Side-chain replacements in an antibody against ribosomal protein uL10

The starting design was an antibody Fv, modelled with both chains resting on large ribosomal subunit protein uL10. All structures and binding outcomes here were computed, not measured.

Target: MTREEKQAFVAEMRDRLSRTEAIFLTDFTGLNVQAMTSLRREVKKVDGEFLVVKNRLLRRAMAETEMPDVSSYLTGPTGVVFTDESVVGAARVVVDFAKENDDRPVFKVGVLETNVLEPEDIVRVSRLPSREELLSEIAGALGGPTSALVAALTGKTQEMAGLIDALRETLESQGSGS

Starting design: VH: QVQLQESGPGLVAPSQSLSITCTVSGFSLIEYGVNWVRQPPGKGLEWLGMIGILGNTYYNSALKSRLSISKDNSKSQVFLKMNSLHTDDTARYYCARRSKKVLRYWGQGTTVTVSS VL: DIVLTQSPASLSASVGETVTITCRASGNINNLLAWYQQKQGKSPQLLVYYASNLADGVPSRFSGSGSGTQYSLKINSLQPDDFGSYYCQHFRSYSTFGGGTKLEIK

Folding the sequences together gives this model.
């Protein structure tokens, strides 16, 4: 890339980073062209975007945003997942894709709003139930005994509380440094 | 179809606390954050704060000491609490869904009057 | 904290005219600016996001522009339904609104 092309890329990337609700940085080593094409398609289905970026250009673009500094995670090949609407859906797509592709891509780090998410936090986000899943479980329980309805609602509430508690603990450890 | 509806006390005395509930439908609170905005009579919009999908909260710095935003994802409800009310807190209070960082869907608002 | 200054505070115009409303930010906001319309007694409605993108269902006679600290909303060929109040908003996790512009029929 020429110097002018690099500058345009950094400006466009800064703009894209400023618009997104969250990003997930990934290592895509081991994915062939067909797998990469499939990953891009699956991410696009949830209104996300997957881009392969050079670490130096990404580092420069992120420095011009209000995102927390995650430059220490930028080692090796980097693919960025942008999510505008469904943060949970985008995380789930990548996690599910990795299960079918030799545990690739691997999360490096995520950024959600002003918070840094470690790979295990991103996996926990991917496990949060969707509105459709909650509604489907309630509908199924209405066709069964009352105890099944109570168990379904209690289980989802407890799962969400546990995931939220783990994420809150992570955020509290970051908040002391701001 | 996305809907938000605010429910509040209507009339509240000064120095007391305000509690408003935003009930949402057509989306999940783990998918989208919710903002609170108010509008005093005849005046402009004032952003109060937001609660994100993970339950983290962000507040208008001028009001931060008096505000608390929380939610119950399973009940599809977001709560605004404001302590130590003044007559200047008389306003129409809105909740709105955050989408791509902007407020695409708004409730109809609920009027709260702070008066003795 | 970013402060948004809208001008003018009020504006009178006739149907068919073109008007421009401005929003100045106290610091660079990198096009993270939205415009809302609020008609008397109604909730605000999104018009423009990211400085220049029209929201779904918004007529093309509305357009947003600007960068850095200076932003504008332009309304071509005013219609009777366009009269009301207009607000700019800077948006991240923390947010703020401009003071508003009241657009009245002349």

Antibody residues are marked HC (heavy chain) or LC (light chain) and numbered sequentially along each chain; unmarked residues are the target's.

In CDR-H2, HC Ile53 and HC Leu54 covered a hydrophobic patch around Leu112, while HC Asn56 and HC Tyr58 hydrogen-bonded to Glu113. CDR-H3 faced the acidic Glu21 and Glu85, CDR-H1 also reached Glu85, and the light chain met Ser18, Arg19 and Glu66. Each step was compared with the best design so far, called the reference.

The predicted effect of the first step, HC Ile30Thr in CDR-H1, was stronger binding. Isoleucine had rested against Met160, whereas threonine hydrogen-bonded to the backbone of Pro129, and HC Asn56 gained a bond to Asn115. A small hydroxyl-bearing side chain probably suited this exposed backbone. The variant became the reference.

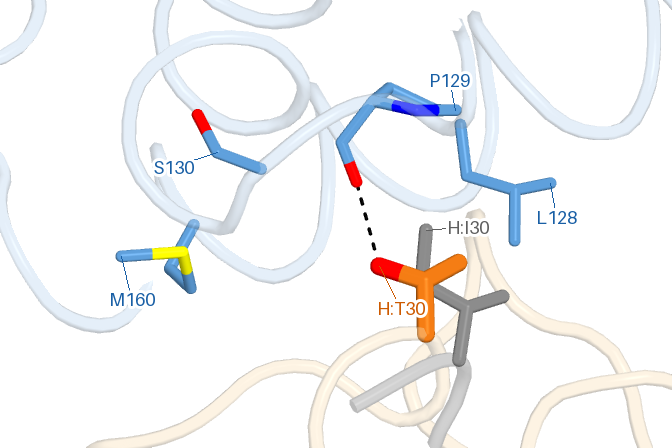
HC Ile30Thr, with the old side chain gray, the new one orange, and target residues including Pro129 and Met160 blue. Only one of the repeated predictions is pictured each time, with dashes for its possible hydrogen bonds; the text goes by what most predictions agree on, which may be fewer bonds.

According to the prediction, HC Lys100Tyr in CDR-H3 made the binder far worse at holding the target. Lysine had lain against Glu85, but the variant could not be placed reliably. A bulky, neutral ring may have been a poor match for this acidic loop.

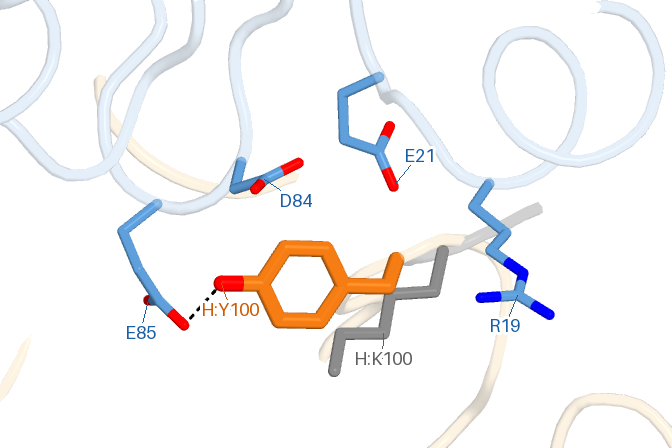
HC Lys100Tyr beside Glu21, Asp84 and Glu85.

With HC Tyr58Thr + HC Lys101Gln, predicted binding was greatly diminished. The CDR-H2 tyrosine had hydrogen-bonded to Glu113 and Asn115, and the CDR-H3 lysine to the Ser18 backbone and, through its own backbone, to Glu21. No dependable arrangement emerged. Shorter side chains might have missed their partners, though neither replacement could be blamed alone.

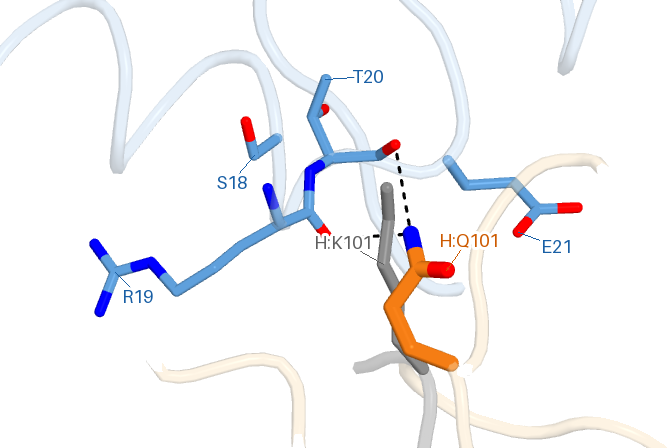
HC Lys101Gln beside the stretch from Ser18 to Glu21.

The computed effect of HC Phe27Trp + HC Arg98Gly was much weaker binding. The CDR-H1 phenylalanine had only grazed Arg131, while the CDR-H3 arginine had formed a salt bridge with Glu21. The variant's position was uncertain. Losing the charge pair was a plausible cause, but the larger ring could also have disturbed its loop.

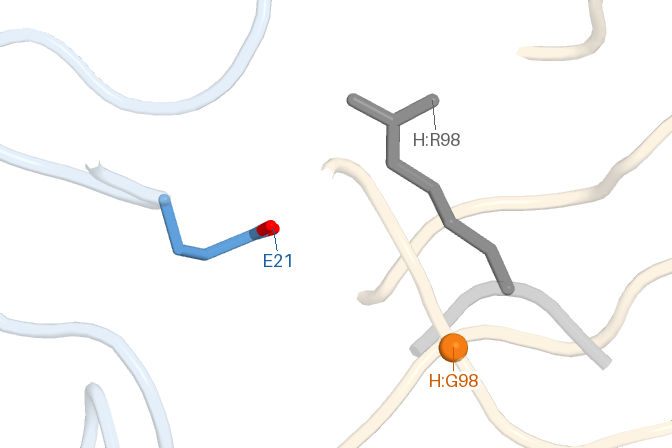
HC Arg98Gly beside Glu21.

HC Thr30Phe + HC Lys100Asp was predicted to leave the binder much less able to hold the target, with no convincing fit. Phenylalanine lacked the hydroxyl that had bonded to Pro129, and aspartate put negative charge where lysine had touched Glu85. Either could have been responsible.

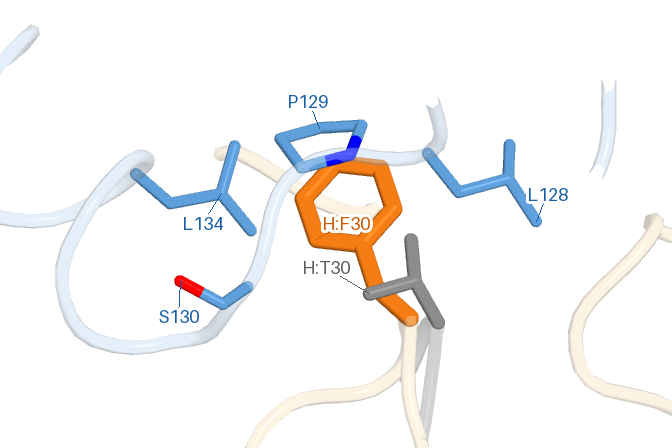
HC Thr30Phe, laid onto the reference pose, near Leu128, Pro129 and Leu134.

With HC Tyr32His in CDR-H1, modelled binding was preserved. Tyrosine's hydrogen bond to Glu85 gave way to a glancing contact, while HC Lys100 settled against Asp84 and HC Lys101 against Glu21. The bond therefore seemed dispensable, or its loss was offset. The reference kept tyrosine.

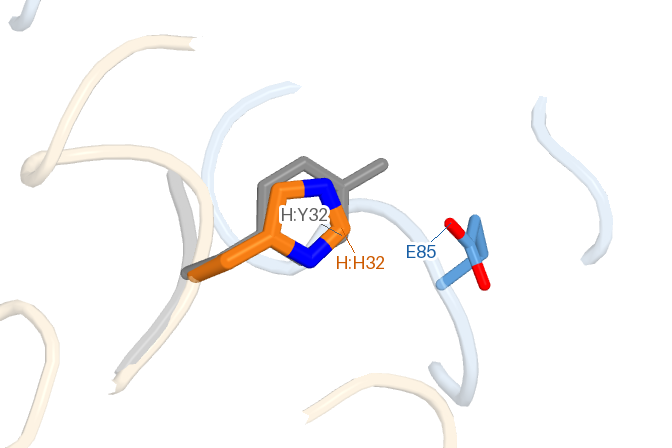
HC Tyr32His beside Glu85, with the old binder laid onto the new pose.

The predicted effect of HC Ile53Ala was far weaker binding. Isoleucine had nestled against Val87 and Leu112, and with alanine the antibody had no well-defined placement. This single replacement suggested that the patch needed more hydrophobic bulk than a methyl group could supply.

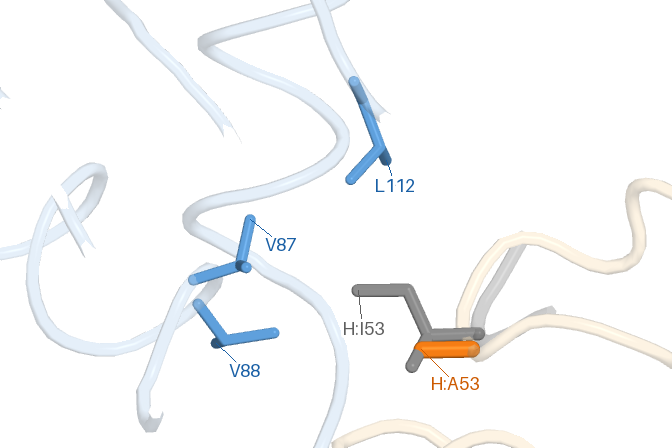
HC Ile53Ala, laid onto the reference pose, near Val87, Val88 and Leu112.

According to the prediction, HC Leu54Ile + HC Lys100Arg made the binder better at holding the target. Isoleucine kept leucine's contact with Leu112 but lost Val125. Where lysine had simply touched Glu85, arginine formed salt bridges with Asp84 and Glu85, and its backbone bonded to Glu21. HC Arg98 also gained a bridge to Glu113. Arginine's broad charged group plausibly suited the adjacent acids, although its share was not isolated. Both replacements were carried forward.

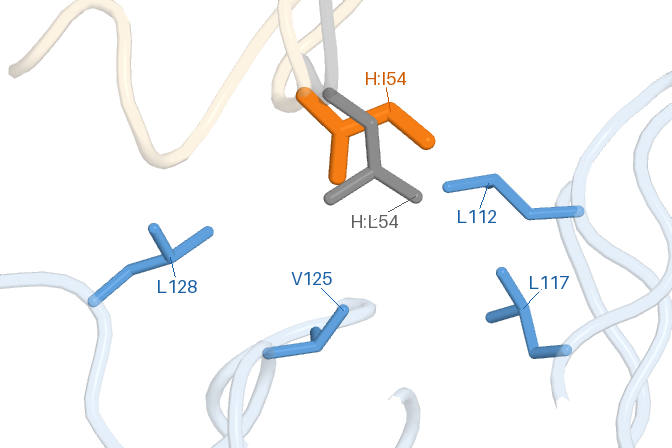
HC Leu54Ile among Leu112, Leu117, Val125 and Leu128.

In the mutant HC Thr30Trp + HC Arg98His, computed binding was sharply diminished. Threonine had touched Leu128 and bonded to Pro129, and arginine had bridged Glu21 and Glu113. The new complex was too uncertain to interpret. Tryptophan may have crowded the backbone, and the shorter, mostly neutral histidine may have served the acids poorly.

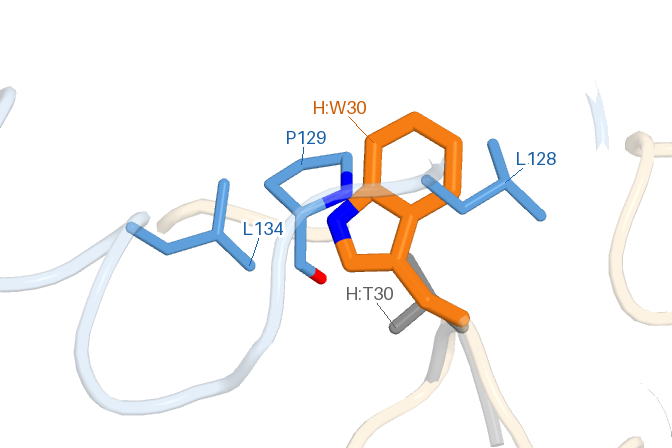
HC Thr30Trp, laid onto the reference pose, near Leu128, Pro129 and Leu134.

The expected effect of HC Ser28Arg + HC Tyr32Phe, both in CDR-H1, was much weaker binding. Serine had touched Arg131, whereas arginine lay against Leu134. Phenylalanine lost the hydrogen bond to Glu85, and HC Arg98 lost its bridge to Glu113. Since histidine had given up the Glu85 bond harmlessly, that loss alone seemed an insufficient explanation.

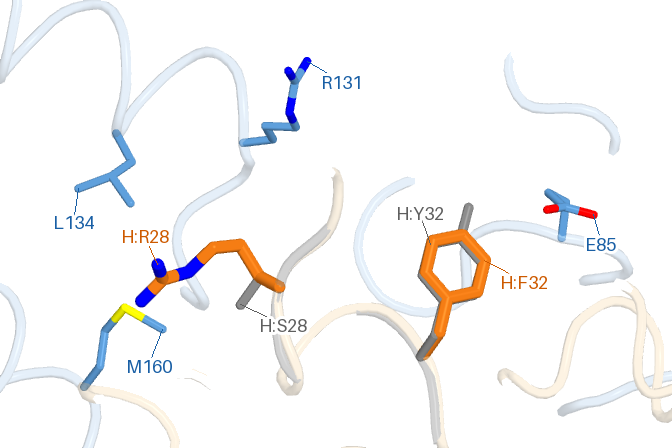
HC Ser28Arg + HC Tyr32Phe near Glu85, Arg131 and Leu134, with the old binder laid onto the new pose.

HC Met50His in CDR-H2 was predicted to improve the binder's hold. Methionine had scarcely reached Glu113, but histidine hydrogen-bonded to it, probably offering the carboxylate a more suitable polar neighbour. The antibody shifted, and LC Ser93 gained bonds to Glu66 and Glu113 while HC Ser99 lost its bond to Glu85. This became the reference.

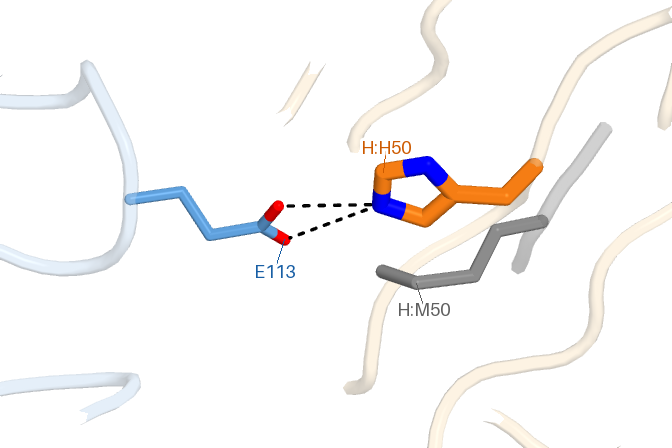
HC Met50His beside Glu113.

With HC Tyr32Arg + HC Ser99Arg, predicted binding stayed about level. Tyrosine had bonded to Glu85, and the CDR-H3 serine had lacked a steady partner. Both arginines formed salt bridges with Glu85, but the antibody moved and HC Arg100 lost its bridge to Asp84, perhaps cancelling the gain. Neither was kept.

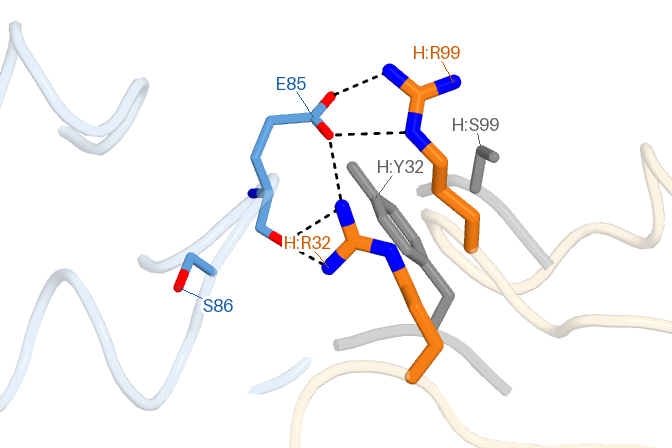
HC Tyr32Arg + HC Ser99Arg beside Glu85 and Ser86.

The modelled effect of HC Arg98Gln was weaker binding. Glutamine still reached Glu21 and Glu113, but through hydrogen bonds instead of salt bridges. The pose shifted, and LC Ser93 lost its bond to Glu113. Keeping the same partners yet faring worse suggested that the positive charge itself mattered here.

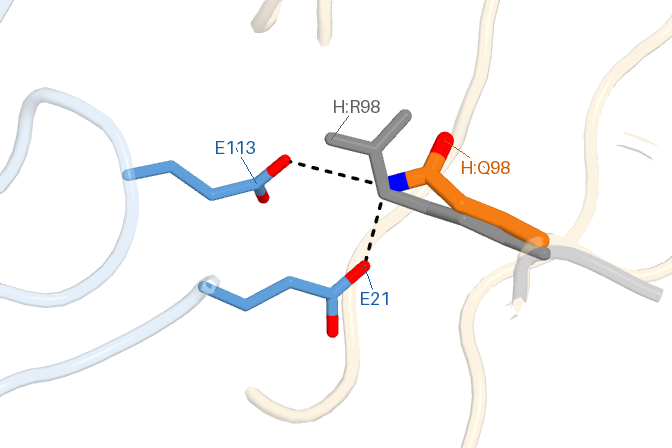
HC Arg98Gln with Glu21 and Glu113.

According to the prediction, HC Ser99Arg alone made the binder no better or worse at holding the target. The previously unengaged position gained a salt bridge to Glu85, and HC Arg100 again lost its bridge to Asp84. This looked like one charge pair traded for another, and serine stayed.

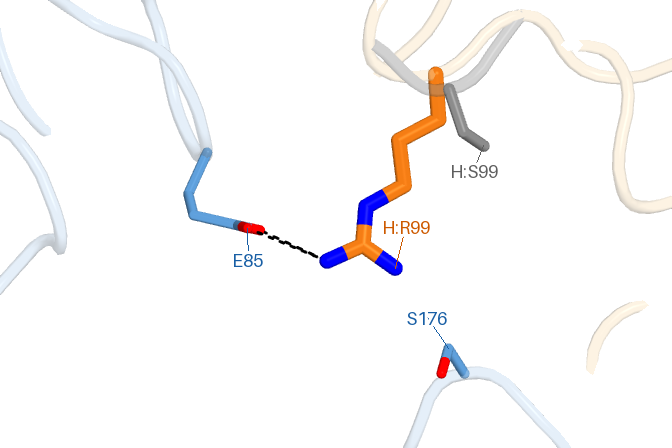
HC Ser99Arg near Glu85 and Ser176, with the old binder laid onto the new pose.

With HC Arg100Asn + LC Asn53Arg, computed binding was preserved. At HC 100, hydrogen bonds replaced the salt bridges to Asp84 and Glu85. In CDR-L2, a position without a steady contact now brought positive charge near Arg19. Both changes looked unfavorable, so the contacts did not explain the result. The reference stood.

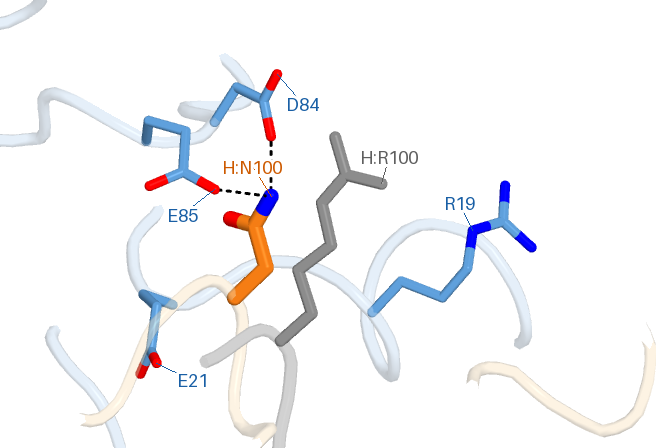
HC Arg100Asn beside Glu21, Asp84 and Glu85.

The predicted effect of LC Asn31Gly + LC Arg92Leu was stronger binding. In CDR-L1, neither asparagine nor glycine steadily touched the target, and in CDR-L3 leucine lay against Glu66 as arginine had. These contacts revealed neither why the pair helped nor which replacement mattered. Both were kept.

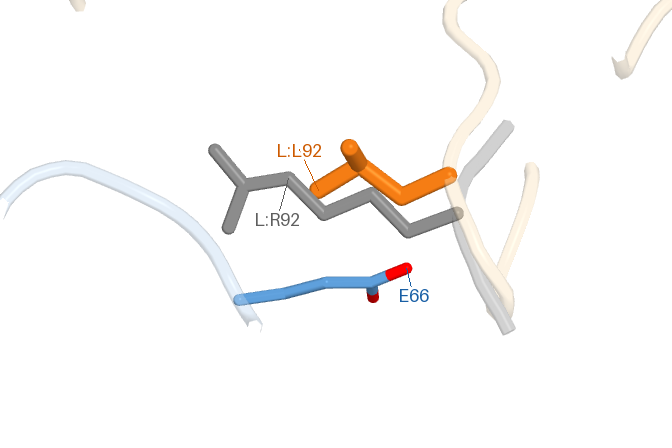
LC Arg92Leu beside Glu66.

That design was the best overall, predicted to bind far better than the start. It carried HC Ile30Thr + HC Met50His + HC Leu54Ile + HC Lys100Arg + LC Asn31Gly + LC Arg92Leu.

Final design: VH: QVQLQESGPGLVAPSQSLSITCTVSGFSLTEYGVNWVRQPPGKGLEWLGHIGIIGNTYYNSALKSRLSISKDNSKSQVFLKMNSLHTDDTARYYCARRSRKVLRYWGQGTTVTVSS VL: DIVLTQSPASLSASVGETVTITCRASGNINGLLAWYQQKQGKSPQLLVYYASNLADGVPSRFSGSGSGTQYSLKINSLQPDDFGSYYCQHFLSYSTFGGGTKLEIK

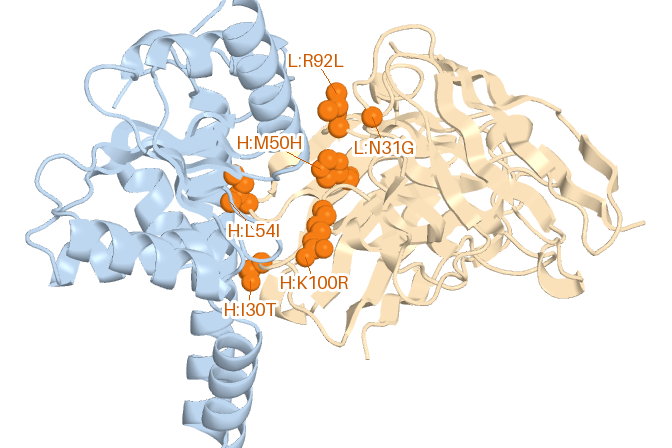
The whole final complex, with the target pale blue, the binder pale orange, and side chains that differ from the start as orange spheres.

Against this target, the predictions favored a hydrophobic anchor with polar contacts around it. HC Ile53 supplied bulk against Val87 and Leu112, with HC Ile54 alongside. The acidic loops were best served by positive charge at HC 98, hydrogen-bonding histidine at HC 50, and a side chain at HC 100 able to bond with Asp84 and Glu85, whether arginine or, in a paired step, asparagine. Small, polar threonine suited HC 30. The best design also retained HC Tyr58 and HC Lys101, with LC Leu92 and LC Ser93 meeting Glu66.

The predictions argued against trimming HC 53, neutralizing HC 98 or placing tyrosine at HC 100. Large rings at HC 30, aspartate at HC 100, arginine at HC 28 and phenylalanine at HC 32 were also suspect, though tested only in pairs. Extra arginines around Glu85 brought no predicted gain.